User: The target is human intraflagellar transport protein 27 homolog: MVKLAAKCILAGDPAVGKTALAQIFRSDGAHFQKSYTLTTGMDLVVKTVPVPDTGDSVELFIFDSAGKELFSEMLDKLWESPNVLCLVYDVTNEESFNNCSKWLEKARSQAPGISLPGVLVGNKTDLAGRRAVDSAEARAWALGQGLECFETSVKEMENFEAPFHCLAKQFHQLYREKVEVFRALA

The starting nanobody, numbered sequentially like the target, is: EVQLVESGGGLVQPGGSLTLSCAASGFTFSSNDMAWYRQAPGKKRELVAYILSKGYPIYMKSVKGRFTISRDNAKNSVYLQMNSLRAEDTAVYYCAAIDTLGGLIYWGQGTLVTVSS

This is the structural model for those sequences.
């Protein structure tokens, strides 16, 4: 029974709801509470996610810059040595989706030469009448980037757990592959 | 082998202060993030404060403004200064090393802090 530790980068434009997504995940939907530390300009959400059928778990350390892109030097330090990526856009805001390539590139630059498992999350599906990003287009882009794709509504508490459970599973798989390689060499 | 040894726990009255220390060995201390967790009776272990390898601190909301986490890479040590202690701060406090490269968390043995009149 192993408890793993994974550093999760929570990336995306301001106001896409990434902070709210992390907070509702932390609370298992009980209620939303936005938190922000004055010493770093950053929230940290920590939650243990079980890996089904393994007896193992992953403690996700979710680093959210809370939309403080102006502190990019701090972001480089905070995003150092990431394990998994949660990339969020707003389904009603095409620019937030288009900017995902920049966020992905920045996150991957912090893990050179290393696989960085990740998910793409389209948030705010409760605003369906304002949808500006086609679900099939987002899924195709995610596939081309090697990302799993999800849609969520934090406001309606829909599907907020799935992206993080997917990240935990992906990270656990990488750990298991590393262990198997190590045993084969012995 | 990784070793984390906490000290500084004890009995203190509400409003009082304590400083917890954690001496680390068996790994490259300056490359790892460090944290303090606590576990109150009958509760799950929870994060209290987190400090990046480069020294940037992050606090849980319940302790922000009262607790200060710091590290001394020359002494391979991490500290938790606890001020304005309350009864709800009563817990066993654990030092943790967060080894994201290895994908593991290393734990100390814990030190008991009791806040009581």
């Amino acid at each position: 029974m192993v408890k793993l530790a994974a550093k999760c980068i929570l990336a995306g434009d301001p106001a896409v709801g990434k902070t709210a997504l992390a907070q509702i995940f932390r609370s298992d939907g009980a209620h939303f509470q936005k938190s922000y530390t004055l010493t770093t300009g950053m929230d940290l959400v920590v939650k243990t996610v079980p890996v089904p059928d393994t007896g193992d778990s992953v403690e996700l350390f979710i680093f959210d810059s809370a939309g403080k892109e102006l502190f990019s030097e701090m972001l480089d330090k905070l995003w150092e040595s990431p394990n998994v990526l949660c990339l969020v856009y707003d389904v009603t805001n095409e620019e937030s989706f288009n900017n995902c390539s920049k966020w992905l590139e920045k996150a991957r630059s912090q893990a050179p030469g290393i696989s960085l498992p990740g998910v793409l999350v389209g948030n705010k599906t409760d605003l369906a009448g304002r949808r500006a990003v086609d679900s099939a287009e987002a899924r195709a882009w995610a596939l081309g980037q090697g990302l799993e794709c999800f849609e969520t509504s934090v406001k309606e508490m829909e599907n907020f757990e799935a992206p993080f459970h997917c990240l935990a599973k992906q990270f656990h798989q990488l750990y298991r592959e590393k262990v198997e390689v190590f045993r084969a060499l012995a | 082998e990784v070793q984390l040894v906490e000290s500084g726990g004890g009995l203190v009255q509400p409003g009082g202060s304590l400083t917890l220390s954690c001496a680390a060995s068996g790994f490259t201390f300056s490359s790892n993030d460090m944290a303090w967790y606590r576990q109150a009776p009958g509760k799950k272990r929870e994060l209290v404060a987190y400090i990046l390898s480069k020294g940037y601190p992050i606090y849980m909301k319940s302790v922000k403004g009262r607790f200060t986490i710091s590290r001394d890479n020359a002494k391979n040590s991490v500290y938790l200064q606890m001020n304005s202690l309350r009864a709800e701060d009563t817990a066993v406090y654990y030092c943790a090393a967060i080894d994201t490269l290895g994908g593991l968390i290393y734990w100390g043995q814990g030190t008991l802090v009791t806040v009581s009149s």

Expert: Every structure and outcome here reflects how a prediction model sees the interface, not a laboratory measurement.

User: What do the binder substitutions K54->S, L101->D and I105->M do?

Expert: Predicted binding is about the same, so the starting design remains the template, the best design so far. S54 gives up a salt bridge to target E80, while binder D33 gains one to target K7. D101 and M105 keep their predecessors' contacts.

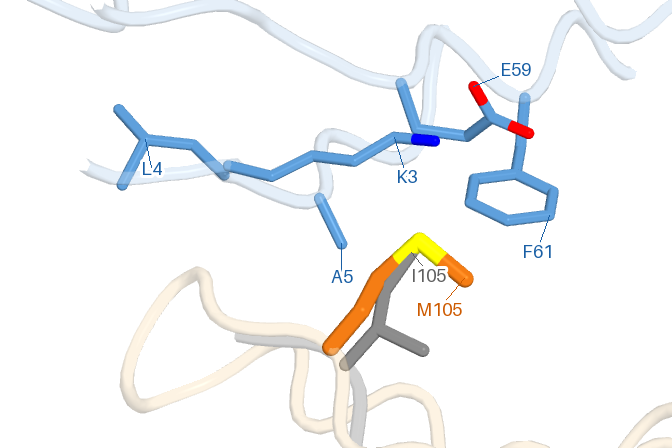
I105->M, with the old side chain gray, the new one orange, and target K3, A5, E59 and F61 blue. In every panel, a dashed line is a polar contact in that particular model; the text follows the consensus of the predictions, so the two can differ.

User: And N32->Y with L101->D and I105->M?

Expert: The calculation again shows no preference, and the template stays. Y32 makes no lasting contact, while M105 adds target K3 to its packing without evident benefit.

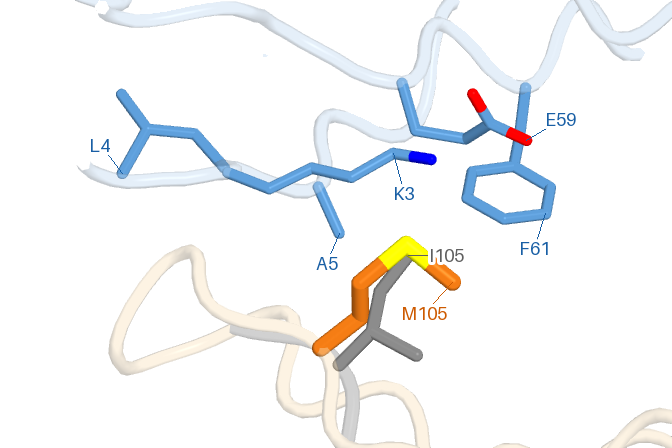
I105->M beside target K3, A5, E59 and F61.

User: What about P57->T, I98->L and T100->V?

Expert: This step is disfavored by the calculation. T57 gains a backbone hydrogen bond to target T39 and L98 reaches target A5, but V100 loses the bond to target N83. The binder shifts, taking its Y50 and L52 off target F63, which may outweigh the gains.

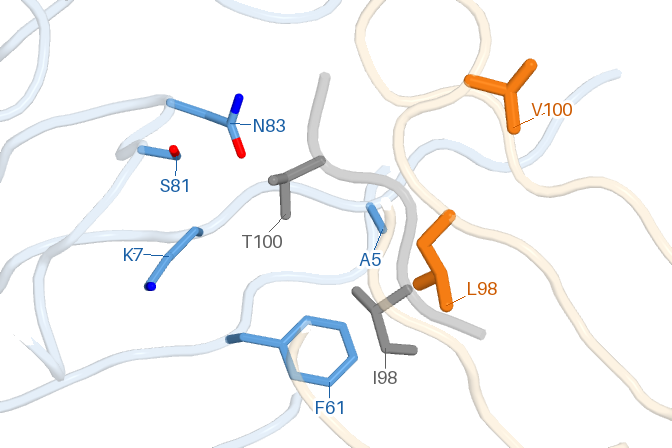
I98->L and T100->V near target A5, F61 and N83.

User: How do Y56->F and G103->F fare?

Expert: They are predicted to boost binding, and this becomes the template. In CDR2, F56 meets target M74 and L78, where tyrosine had no stable contact. In CDR3, F103 keeps the backbone bond to target A5 and adds packing against F171, L174, Y175 and K178. Either could help by burying nonpolar surface.

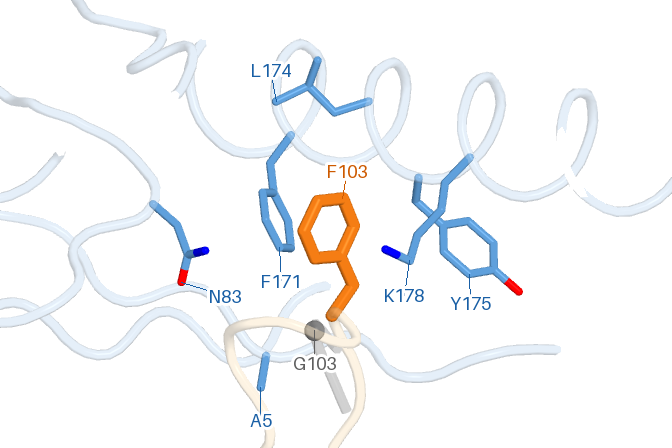
G103->F with target A5, F171, L174, Y175 and K178.

User: What follows from F56->K and F103->G?

Expert: The design is predicted to bind far more weakly. K56 trades target L78 for M42, and G103 retains only the backbone bond, leaving the target helix around Y175.

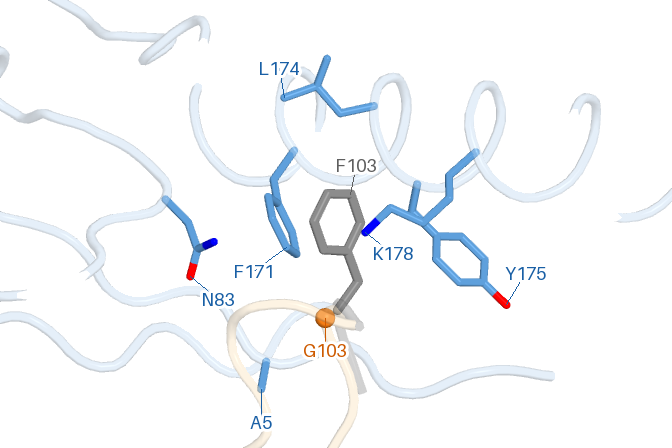
F103->G with target A5, F171 and Y175.

User: And Y50->F, F103->K and L104->D?

Expert: The calculation strongly disfavors them. No reliable binding arrangement emerges, so new contacts cannot be read. Placing charges near nonpolar target residues may hurt, but binder Y50, which rested on target L44, F61 and F63, changes too.

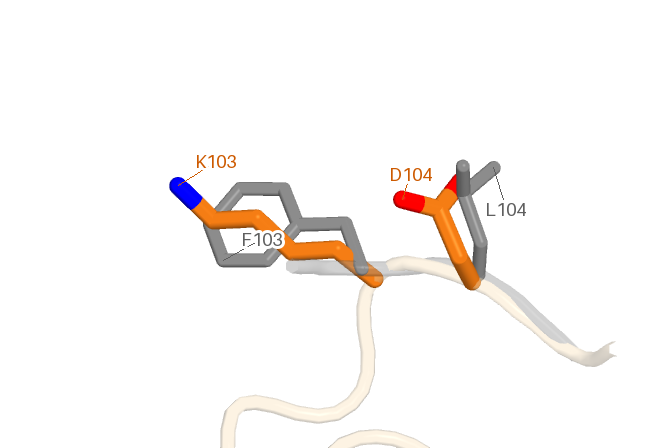
F103->K and L104->D, with the old binder laid onto the new pose.

User: What about L52->W with F103->Y?

Expert: This pair is predicted to diminish binding greatly. W52 extends from target F63 to K77 and L78, and Y103 keeps the phenylalanine's contacts. However, binder F56 loses target M74 and binder T100 loses target N83, so the extra bulk may unsettle neighbors.

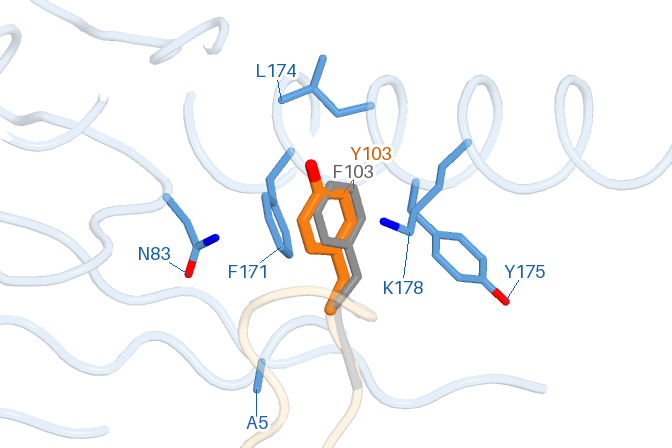
F103->Y beside target F171, L174, Y175 and K178.

User: How about D33->E, F103->V and L104->I?

Expert: Much weaker binding is predicted, and the binder cannot be placed with confidence. Valine may be too short to replace F103 against the target helix, though the other substitutions, both at glancing contacts, could contribute.

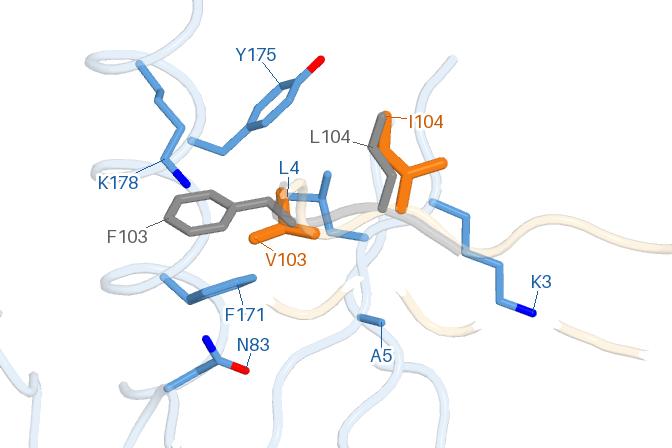
F103->V and L104->I near target L4, A5 and Y175.

User: And L101->G with F103->G?

Expert: This step is heavily disfavored by the calculation. G101 gains a backbone hydrogen bond to target K178, but G103 loses the helix packing. A run of glycines from 101 to 103 may also leave CDR3 too flexible.

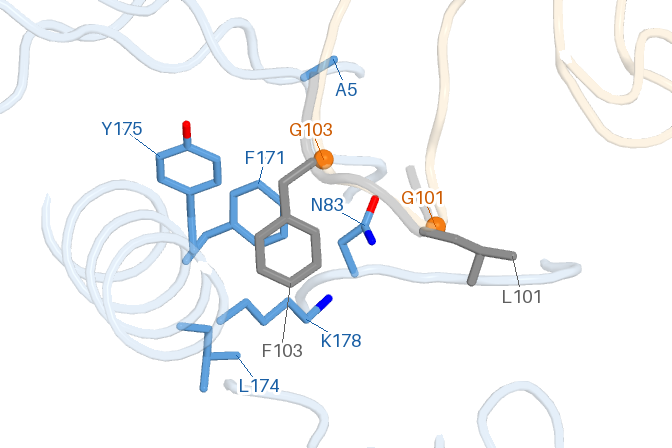
L101->G and F103->G near target F171, Y175 and K178.

User: What do F56->Y, L101->I and F103->G do?

Expert: They are predicted to diminish binding. Y56 exchanges target L78 for packing and a hydrogen bond with K77, and the I101 backbone bonds to target K178. These apparently fail to offset the lost ring at 103.

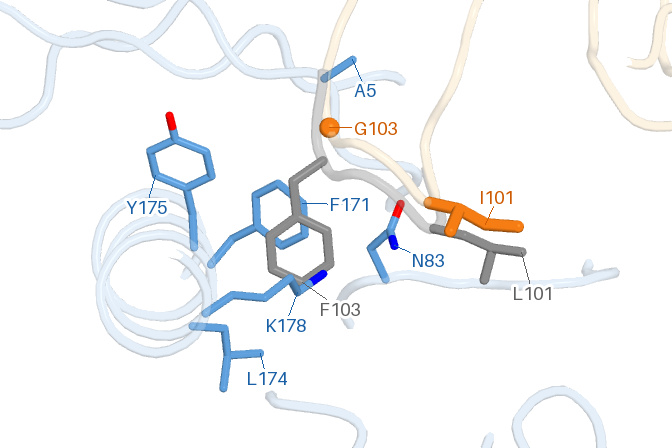
L101->I and F103->G with target A5, Y175 and K178.

User: What about P57->T and F103->D?

Expert: The design is predicted to bind much more weakly. T57 again bonds to target T39. D103 forms a salt bridge with target K178 but loses F171, L174 and the backbone bond to A5, suggesting that a charge pair is a poor replacement here.

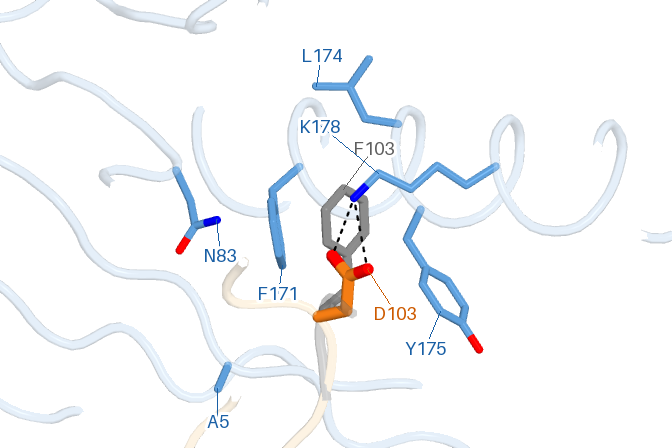
F103->D with target A5, Y175 and K178.

User: And I98->V, G102->W and F103->V?

Expert: These are strongly disfavored by the calculation, which finds no dependable placement. The valines shorten side chains that lay against target F61 and the Y175 helix, while tryptophan adds bulk to the loop. Their effects cannot be separated.

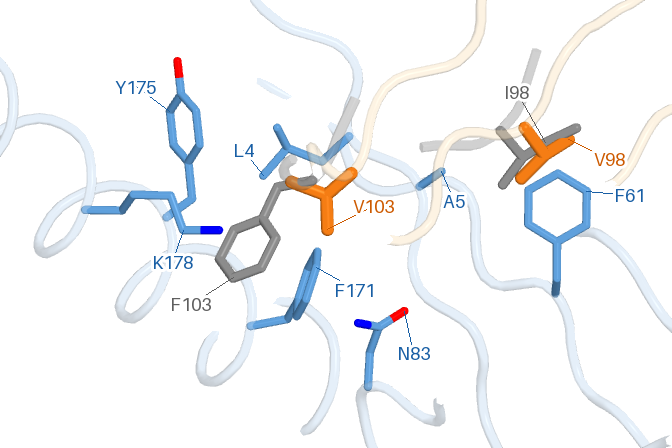
I98->V and F103->V near target F61, F171 and Y175.

User: How do L52->Y, F103->G and I105->A fare?

Expert: Predicted binding falls sharply, and the binder's position becomes uncertain. L52 rested on target F63, F103 on the helix and I105 on target K3, so several supports may be disturbed together.

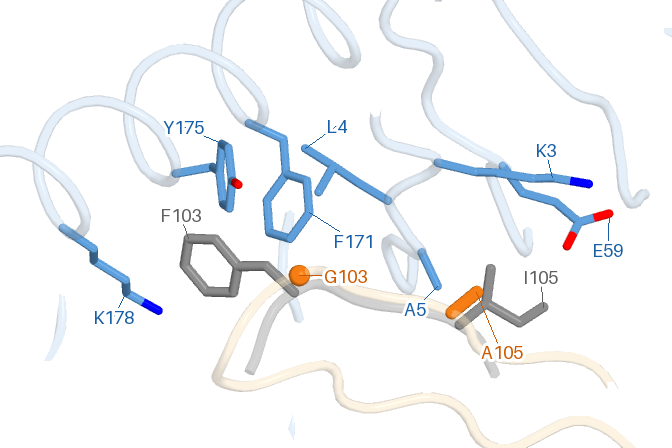
F103->G and I105->A near target K3, A5 and Y175.

User: What about K54->S, F103->G and I105->M?

Expert: This design is predicted to bind more tightly and becomes the template. S54 has no stable contact and G103 gives up the helix. But where isoleucine met only target K3, M105 bonds to that residue's backbone and also lies against A5, E59 and F61. Binder L104 settles onto target V2 and L4. Closer pairing with this target strand may more than replace the ring, although M105 brought no gain in earlier combinations.

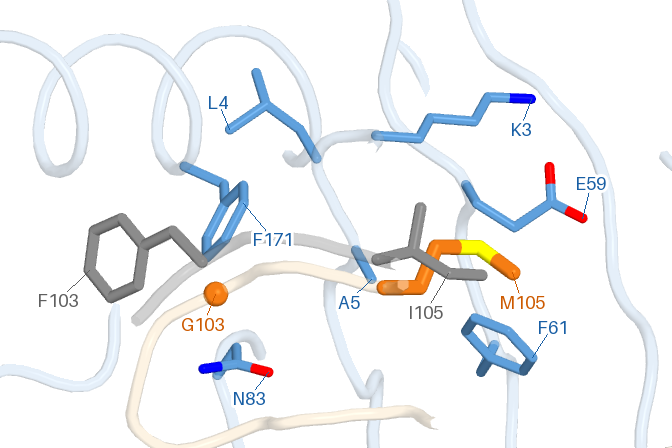
F103->G and I105->M with target K3, A5, E59 and F61.

User: And S31->D, F56->Y and L101->D?

Expert: They are predicted to diminish binding greatly. D31 finds no lasting partner, Y56 keeps target M74 and L78 while adding G41, and D101 keeps the bond to target K178. Those contacts explain little, though packing is lost elsewhere, including binder L47 on target L44.

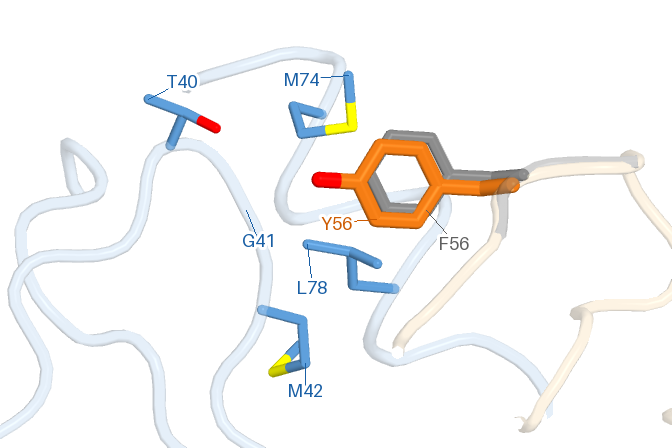
F56->Y beside target G41, M74 and L78.

User: What do I98->Y and M105->G do?

Expert: The calculation strongly disfavors them and gives no trustworthy arrangement. Both original side chains touched target F61. Glycine cannot supply that packing, and tyrosine may crowd the site.

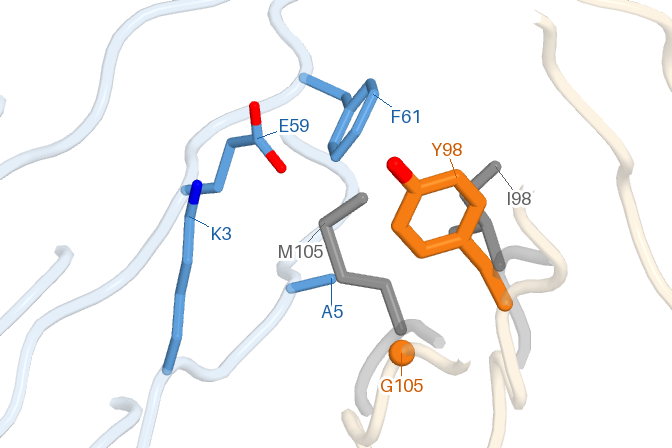
I98->Y and M105->G near target K3, A5, E59 and F61.

User: How about L52->N, G102->R and M105->D?

Expert: Far weaker binding is predicted. N52 swaps packing on target F63 and L78 for hydrogen bonds to K77 and E80, and R102 has no steady partner. D105 loses methionine's contacts and sits near target E59, probably repelling it. The binder shifts and loses its backbone bond to target A5.

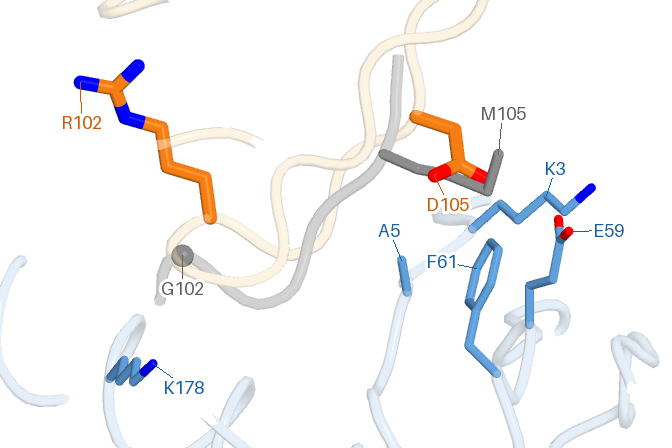
G102->R and M105->D with target E59, F61 and K178.

User: And N32->Y, F56->Y and G102->R?

Expert: This step is favored by the calculation and becomes the template. Y56 keeps target M74 and L78 and adds a hydrogen bond to D43. Y32 has no stable contact, and position 102 now grazes target Y175 instead of K178. The new bond is a plausible cause, but no variant isolates it.

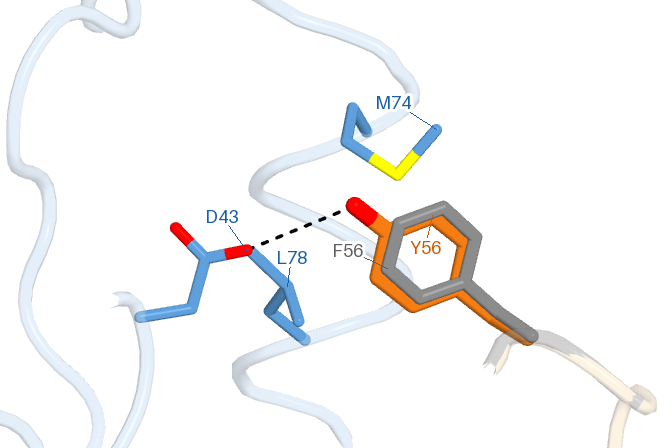
F56->Y with target D43, M74 and L78.

User: What about Y56->I and Y106->L?

Expert: The pair is predicted to weaken binding greatly. I56 leaves target D43, M74 and L78 for T40 and K77, L106 loses target V2, and the binder shifts. The rings may offer reach that these shorter side chains lack.

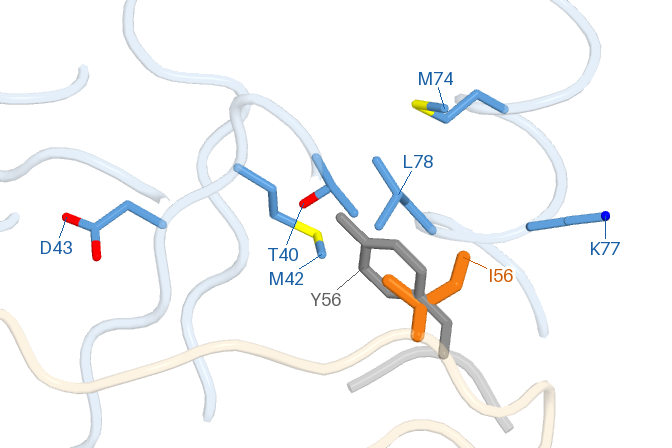
Y56->I near target T40, D43, M74, K77 and L78.

User: Which design is best overall?

Expert: The one carrying N32->Y, K54->S, G102->R and I105->M, with positions 56 and 103 back at their original residues. It is predicted to bind far more tightly than the start, with a confidently modelled interface.

Its sequence is: EVQLVESGGGLVQPGGSLTLSCAASGFTFSSYDMAWYRQAPGKKRELVAYILSSGYPIYMKSVKGRFTISRDNAKNSVYLQMNSLRAEDTAVYYCAAIDTLRGLMYWGQGTLVTVSS

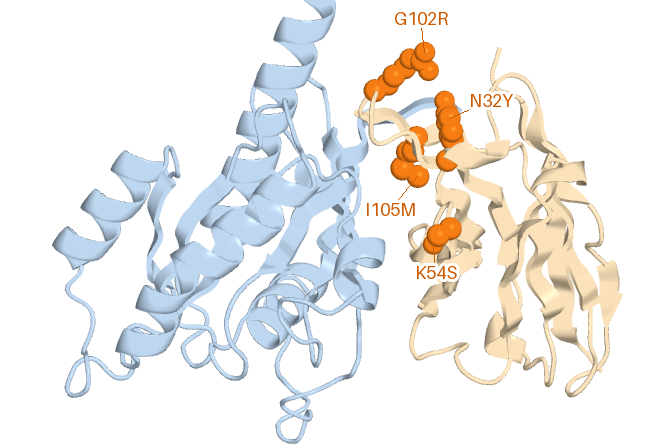
The whole final complex, with the target pale blue, the binder pale orange and side chains that differ from the start as orange spheres.

User: What does this target want from a binder?

Expert: The predictions favor nonpolar cover for the target's strands. Binder L47, Y50, L52, I58 and I98 supply aliphatic and aromatic side chains over target L44, V46, F61 and F63, while binder Y37 hydrogen-bonds to target E59. An aromatic residue at binder 56 suits target M74 and L78, and tyrosine can also reach D43.

They also favor backbone pairing along the target's first strand: binder G103, M105 and W107 bond to target A5, K3 and M1, with binder L104 and Y106 packing alongside. Position 103 can use phenylalanine against the helix, and replacing it is favored only when glycine arrives with S54 and M105.

The predictions disfavor combinations that put charge at binder 56 or 103 to 105, shrink 105 to alanine or glycine, or replace L52 or I98. Because these substitutions come in groups, each individual preference is an inference.